Variants of a minibinder against a GntR family regulator

The target is a GntR family transcriptional regulator from Actinomycetes, or possibly one domain of it.

Target sequence: MQIVVDHDATEPPYEQVRRQVAAQAADGTLGPGARIPTVRALADTLGLAVNTVAKAYRVLEAEGVVETLGRRGTFIRSRTLTPDASEAAGTAADAYVAQLRRLGLARSEAIRLIEDRWP

Starting binder sequence: SRMSRFVEYWFNDDNGEFAKIFSPEELKLIEDIGLFFIEYADEPGVDPELLAYYERRAKEFEERYERRRRRQ

All structures and binding effects here are computed rather than measured, and may be mistaken.

The first step puts glutamate in place of the binder's Tyr40, which rests against target Gly70 and Arg71 from helix 3. After this mutation, the binder is predicted to bind more tightly. Glu40 forms a salt bridge with Arg71, which seems to outweigh a lost hydrogen bond from binder Glu43 to the Arg71 backbone. This variant becomes the parent, the best design so far and the base for further mutations.

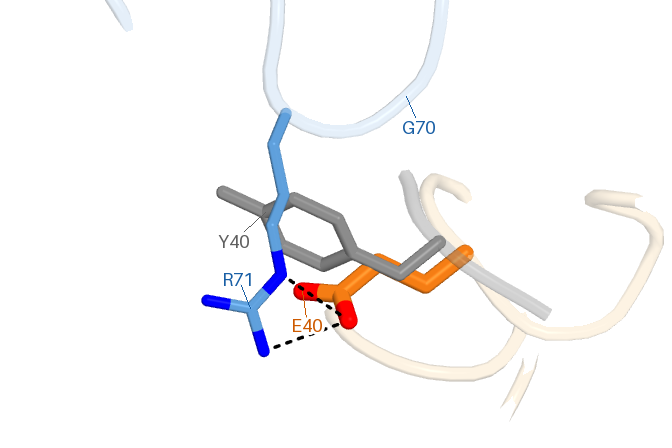
Glutamate in place of Tyr40 beside target Gly70 and Arg71, with the old side chain gray, the new one orange and target residues blue. In every panel, a dashed line is a polar contact in that particular model; some don't hold up in repeat predictions, and the text doesn't count them.

Step two puts histidine in place of Asp13, a loop residue whose backbone hydrogen-bonds to target Asn51, and arginine in place of Ile38, which grazes target Ala54 from helix 3. The pair is predicted to make the binder bind far worse, so the parent stays. No reliable pose emerges, though repulsion between Arg38 and target Arg58 is one possible cause.

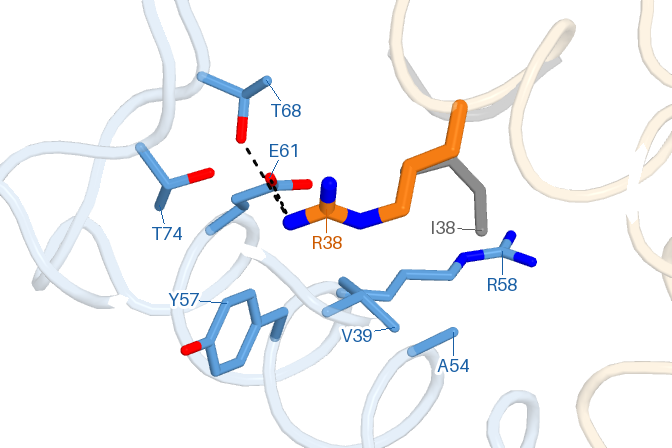
Arginine in place of Ile38, with target residues including Ala54, Tyr57 and Arg58.

Step three tries isoleucine in place of Asp32 and aspartate in place of Glu40, helix 3 residues that form salt bridges with target Arg40 and Arg71 respectively. Predicted binding is flagged as probably far looser than the parent's, and the variant is dropped. Its placement is uncertain, but isoleucine cannot form a salt bridge, and aspartate has less reach than glutamate.

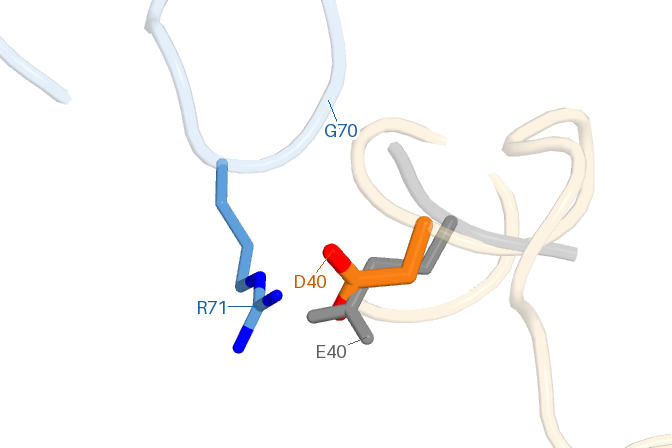
Aspartate in place of Glu40, with target Gly70 and Arg71.

In step four, helix 1 takes leucine in place of Phe11, which lies against target Ala54, Lys55 and Arg58, and aspartate in place of Asn12, which hydrogen-bonds to Lys55. What follows is a large predicted enhancement of binding, and both mutations enter the parent. Leu11 keeps the same partners and Asp12 makes a salt bridge with Lys55, while binder Glu40 stops packing against target Arg71. The added charge pair or a better fit of leucine could be responsible; neither is tested alone.

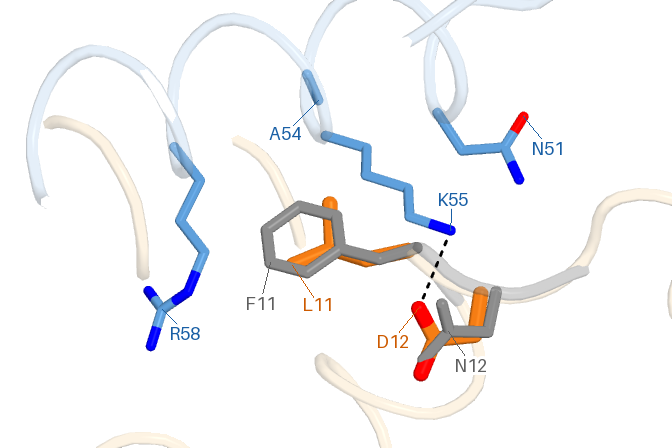
Leucine in place of Phe11 and aspartate in place of Asn12, with target Asn51, Ala54, Lys55 and Arg58.

Step five puts valine in place of that Leu11 and proline in place of Asp14, a loop residue paired with target Lys55. When these are introduced, predicted binding is greatly weakened, and the parent is kept. Val11 reaches Lys55 but not target Ala54 or Arg58, and Pro14 makes no lasting contact. Reduced packing and the missing salt bridge may both contribute.

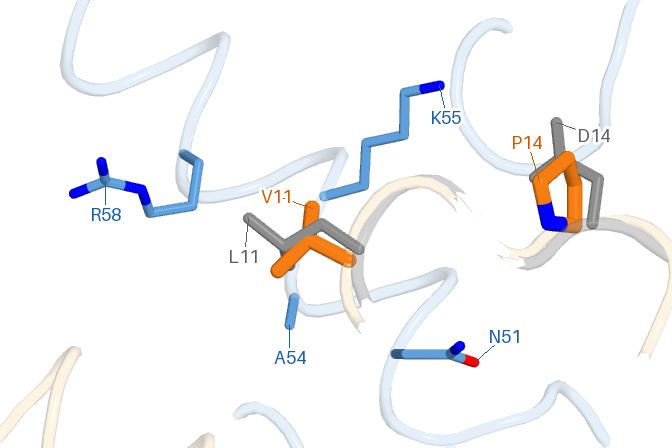
Valine in place of Leu11 and proline in place of Asp14, with target Asn51, Ala54, Lys55 and Arg58.

Step six brings leucine in place of Ile38, which only brushes target Ala54, and lysine in place of Arg69, a helix 4 residue with no stable target contact. After these mutations, the binder is expected to bind more tightly, and both are carried forward. Leu38 settles against target Arg58 while Lys69 stays disengaged, making leucine the more plausible cause, though its effect is not isolated.

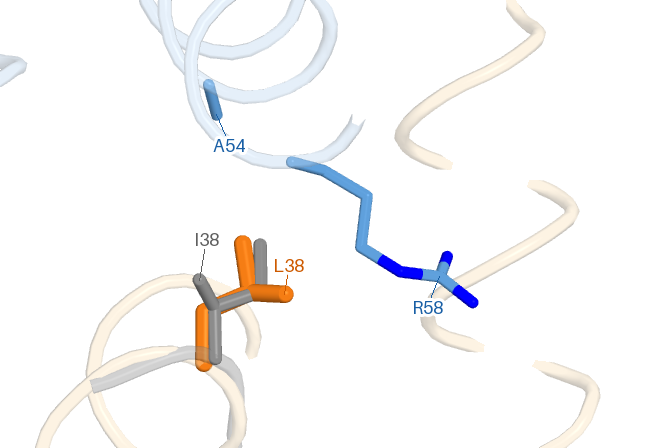
Leucine in place of Ile38, with target Ala54 and Arg58.

Step seven puts threonine in place of Trp10 and glutamine in place of Glu43. From helix 1, Trp10 covers target Val50, Asn51 and Ala54, while the loop residue Glu43 now hydrogen-bonds to the backbone of target Gly70. The pair is expected to make binding far worse and is discarded. No dependable pose results; losing the broad tryptophan ring is a reasonable suspect.

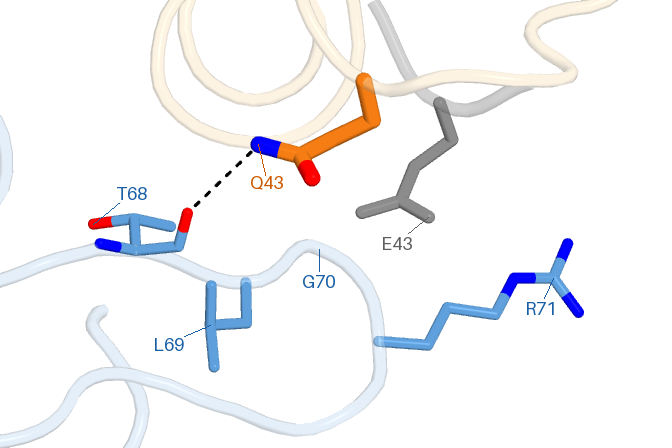
Glutamine in place of Glu43, with target Thr68 through Arg71.

Step eight tests histidine in place of Asp13 alone, where the binder backbone bonds to target Asn51. Computed binding is flagged as probably looser, and the parent stays. The hydrogen bond survives, so the contacts do not explain the result. Negative charge may be useful near the target's basic residues.

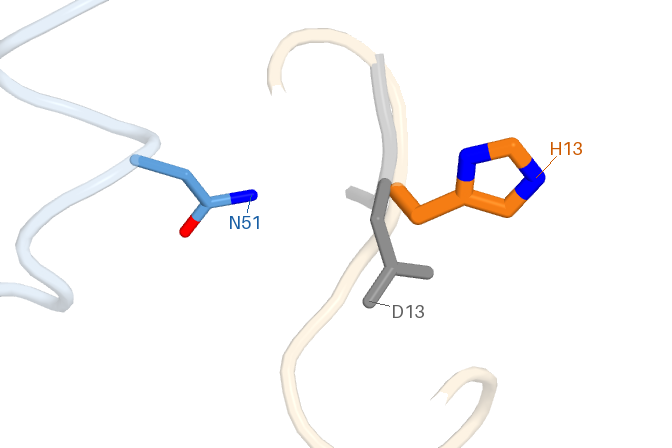
Histidine in place of Asp13, with target Asn51.

In step nine, the binder takes methionine in place of Phe37, a helix 3 residue that does not engage the target. No net effect on binding is predicted, and the parent stands. Met37 also stays out of the interface. A backbone hydrogen bond between binder Glu39 and target Gly70 disappears, apparently at little cost.

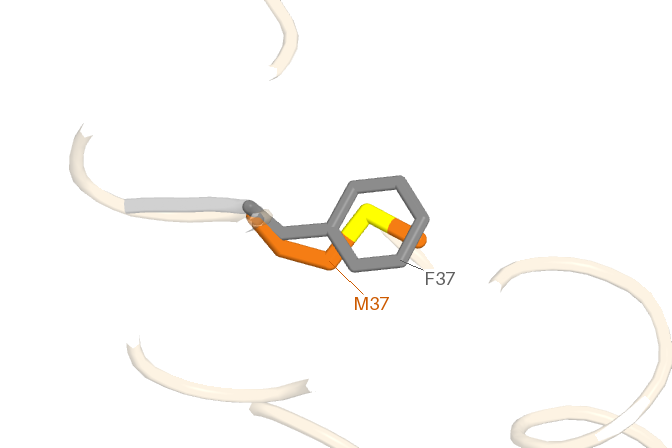
Methionine in place of Phe37, with no target residue near enough to draw.

Step ten puts arginine in place of Glu43, the loop's contact with target Gly70. When it is introduced, modelled binding is essentially unchanged, and it is not kept. Arg43 leans on target Leu69 but approaches the like charge of target Arg72, and binder Glu39 leaves target Thr68. The gains and losses may cancel.

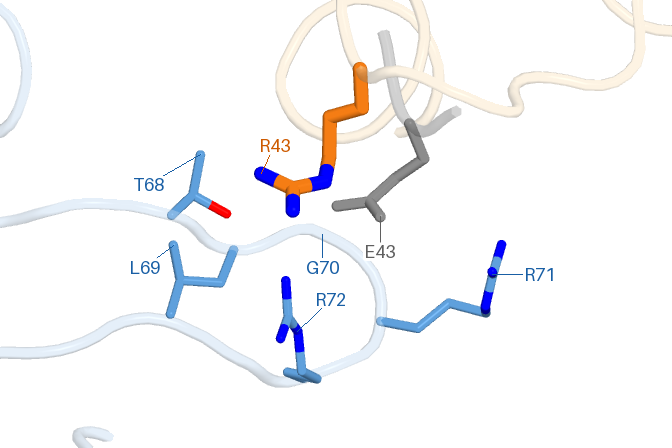
Arginine in place of Glu43, with target Thr68 through Arg72.

Step eleven tries histidine in place of Leu11, which touches target Ala54, Lys55 and Arg58, and leucine in place of Glu31, which pairs with target Arg40 and touches target Val50 from helix 3. After these mutations, the binder is predicted to bind far more loosely, so both are dropped. The pose is unresolved, but leucine cannot keep the salt bridge, and polar histidine may pack poorly.

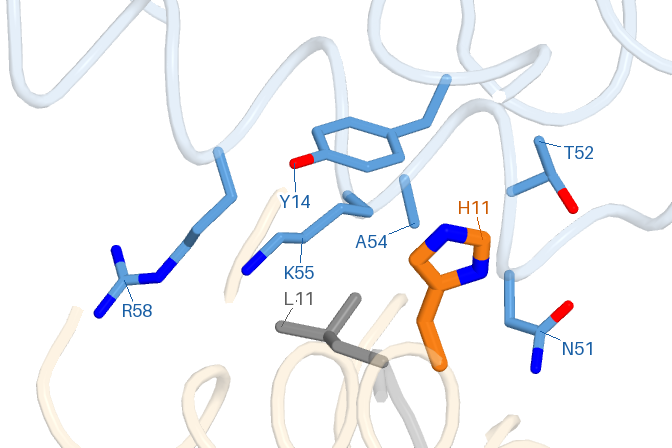
Histidine in place of Leu11, with target residues including Ala54, Lys55 and Arg58.

Step twelve alters helix 1, with tyrosine in place of Glu8, which skims target Arg58, and aspartate in place of Tyr9, which has no lasting target contact. Together they are predicted to make binding worse, and the parent remains. Neither position gains a contact, and binder Glu39 loses its bond to target Gly70. That loss is tolerated in step nine, so the contacts offer no clear explanation.

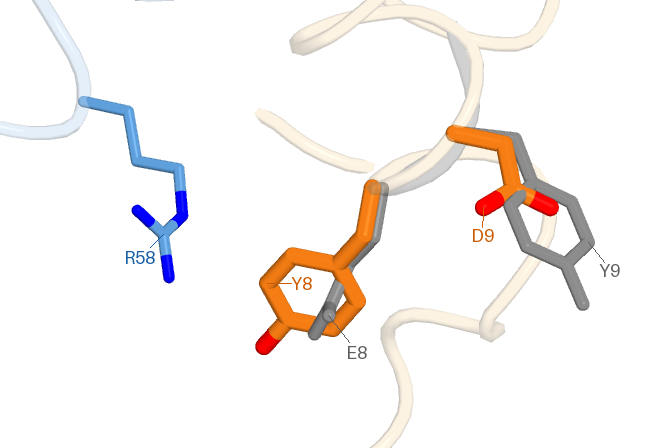
Tyrosine in place of Glu8 and aspartate in place of Tyr9, with target Arg58.

Step thirteen puts arginine in place of Met3, a loop residue just reaching target Arg58, and lysine in place of Arg64, outside the interface on helix 4. Modelled binding is flagged as probably indistinguishable from the parent's, and the variant is set aside. Arg3 sits near the like charge of Arg58, perhaps too peripherally to matter, and Lys64 finds no partner.

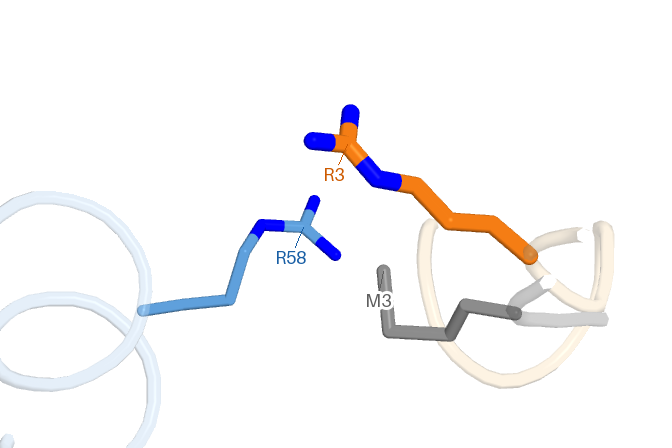
Arginine in place of Met3, with target Arg58.

In step fourteen, helix 3 takes aspartate in place of Glu31, a partner of target Arg40, and phenylalanine in place of Leu35, which nestles against target Val39, Arg40 and Val50. What follows is a large predicted impairment, and the parent is retained. The binder cannot be placed reliably. The shorter acid may fall short of Arg40, or the ring may crowd the site.

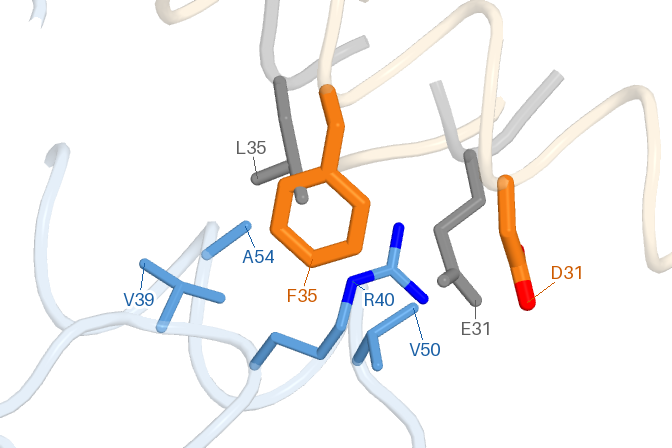
Aspartate in place of Glu31 and phenylalanine in place of Leu35, with target Val39, Arg40, Val50 and Ala54.

Step fifteen brings tyrosine in place of Met3, at the edge of target Arg58, and aspartate in place of Ser23, a loop residue outside the interface. When they are introduced, predicted binding stays about the same, so neither is kept. Neither new residue holds a target contact. Binder Glu40 regains a salt bridge with target Arg71, possibly offsetting the lost bond between binder Glu39 and target Gly70.

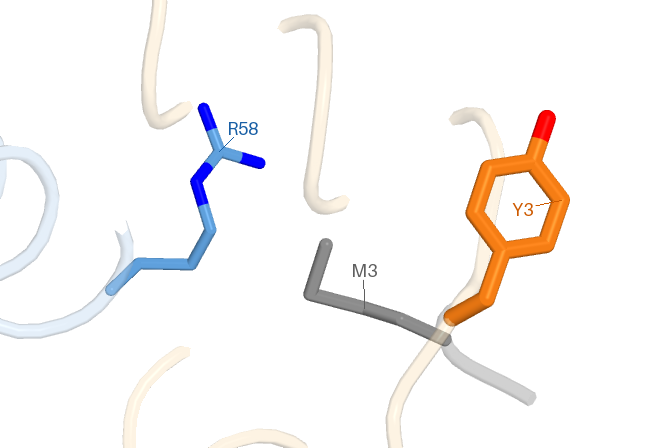
Tyrosine in place of Met3, with target Arg58.

Step sixteen puts arginine in place of Asp12 and tryptophan in place of Glu31, acids paired with target Lys55 and Arg40 respectively. After these mutations, the binder is expected to bind far more loosely, and the parent stays. Arg12 has no stable partner, and Trp31 touches only target Val50. Losing both salt bridges is the probable reason.

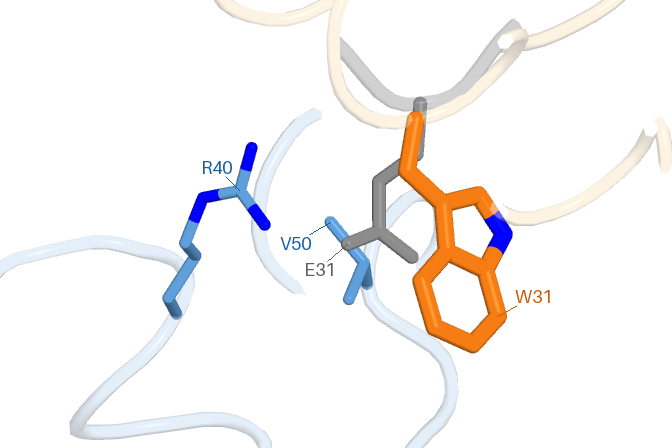
Tryptophan in place of Glu31, with target Arg40 and Val50.

Step seventeen combines tryptophan in place of that same Glu31 with serine in place of Glu39, which touches target Thr68 and bonds to target Gly70 from helix 3. The pair is predicted to make binding far worse and is dropped. There is no trustworthy pose, but tryptophan again removes a charge partner for target Arg40.

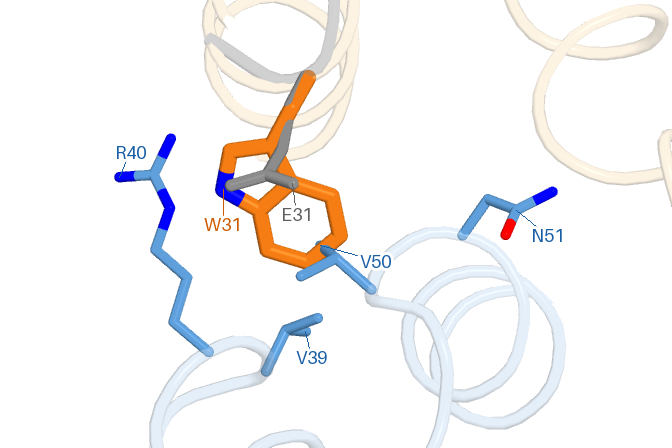
Tryptophan in place of Glu31, laid onto the parent's pose, with target Val39, Arg40, Val50 and Asn51.

Step eighteen puts valine in place of Trp10, which covers target Val50, Asn51 and Ala54, and proline in place of Leu35, which meets target Val39, Arg40 and Val50. Predicted binding is flagged as probably far looser than the parent's, and the variant is discarded. Its pose is uncertain; valine offers much less surface, and proline may disrupt helix 3.

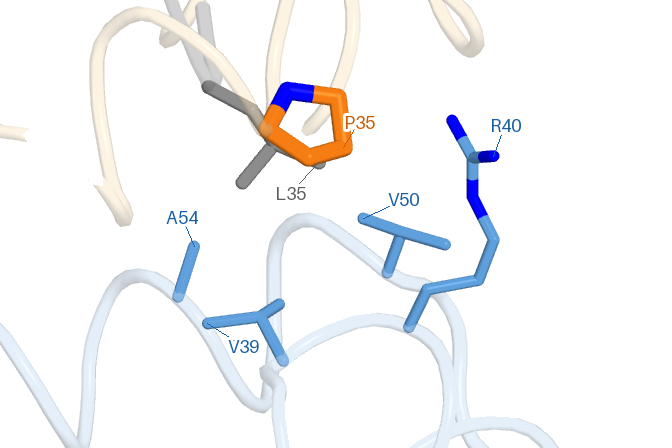
Proline in place of Leu35, with target Val39, Arg40, Val50 and Ala54.

The best design overall is the parent from step six, carrying Leu11, Asp12, Leu38, Glu40 and Lys69. It is predicted to bind far better than the starting binder.

Final binder sequence: SRMSRFVEYWLDDDNGEFAKIFSPEELKLIEDIGLFFLEEADEPGVDPELLAYYERRAKEFEERYERRKRRQ

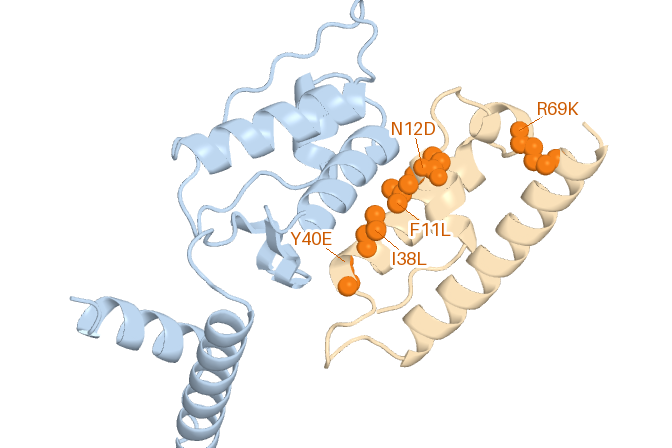
The whole final complex, with the target pale blue, the binder pale orange and side chains that differ from the start as orange spheres.

The predictions favor a nonpolar center flanked by acids. On the binder, that means a large ring at Trp10 over target Val50, Asn51 and Ala54, Leu35 against target Val39 and Val50, and Leu11 and Leu38 along target Arg58. Binder Asp12 and Asp14 pair with target Lys55, and binder Glu31 and Asp32 with target Arg40, while the backbones of binder Trp10 and Asp13 hydrogen-bond to target Asn51. Most of these preferences rest on paired mutations, so individual contributions remain uncertain.

Single mutations favor aspartate over histidine at binder position 13 and glutamate over tyrosine at 40, although Glu40 holds no steady contact in the final model. Binder Glu39 and Glu43 meet the target strand around Gly70, and position 43 tolerates arginine. Peripheral binder positions 3, 23, 37 and 64 also accept the mutations tried. The predictions argue against removing the acids facing target Arg40 and Lys55, shrinking binder Trp10 or Leu11, and putting a ring or proline in place of Leu35.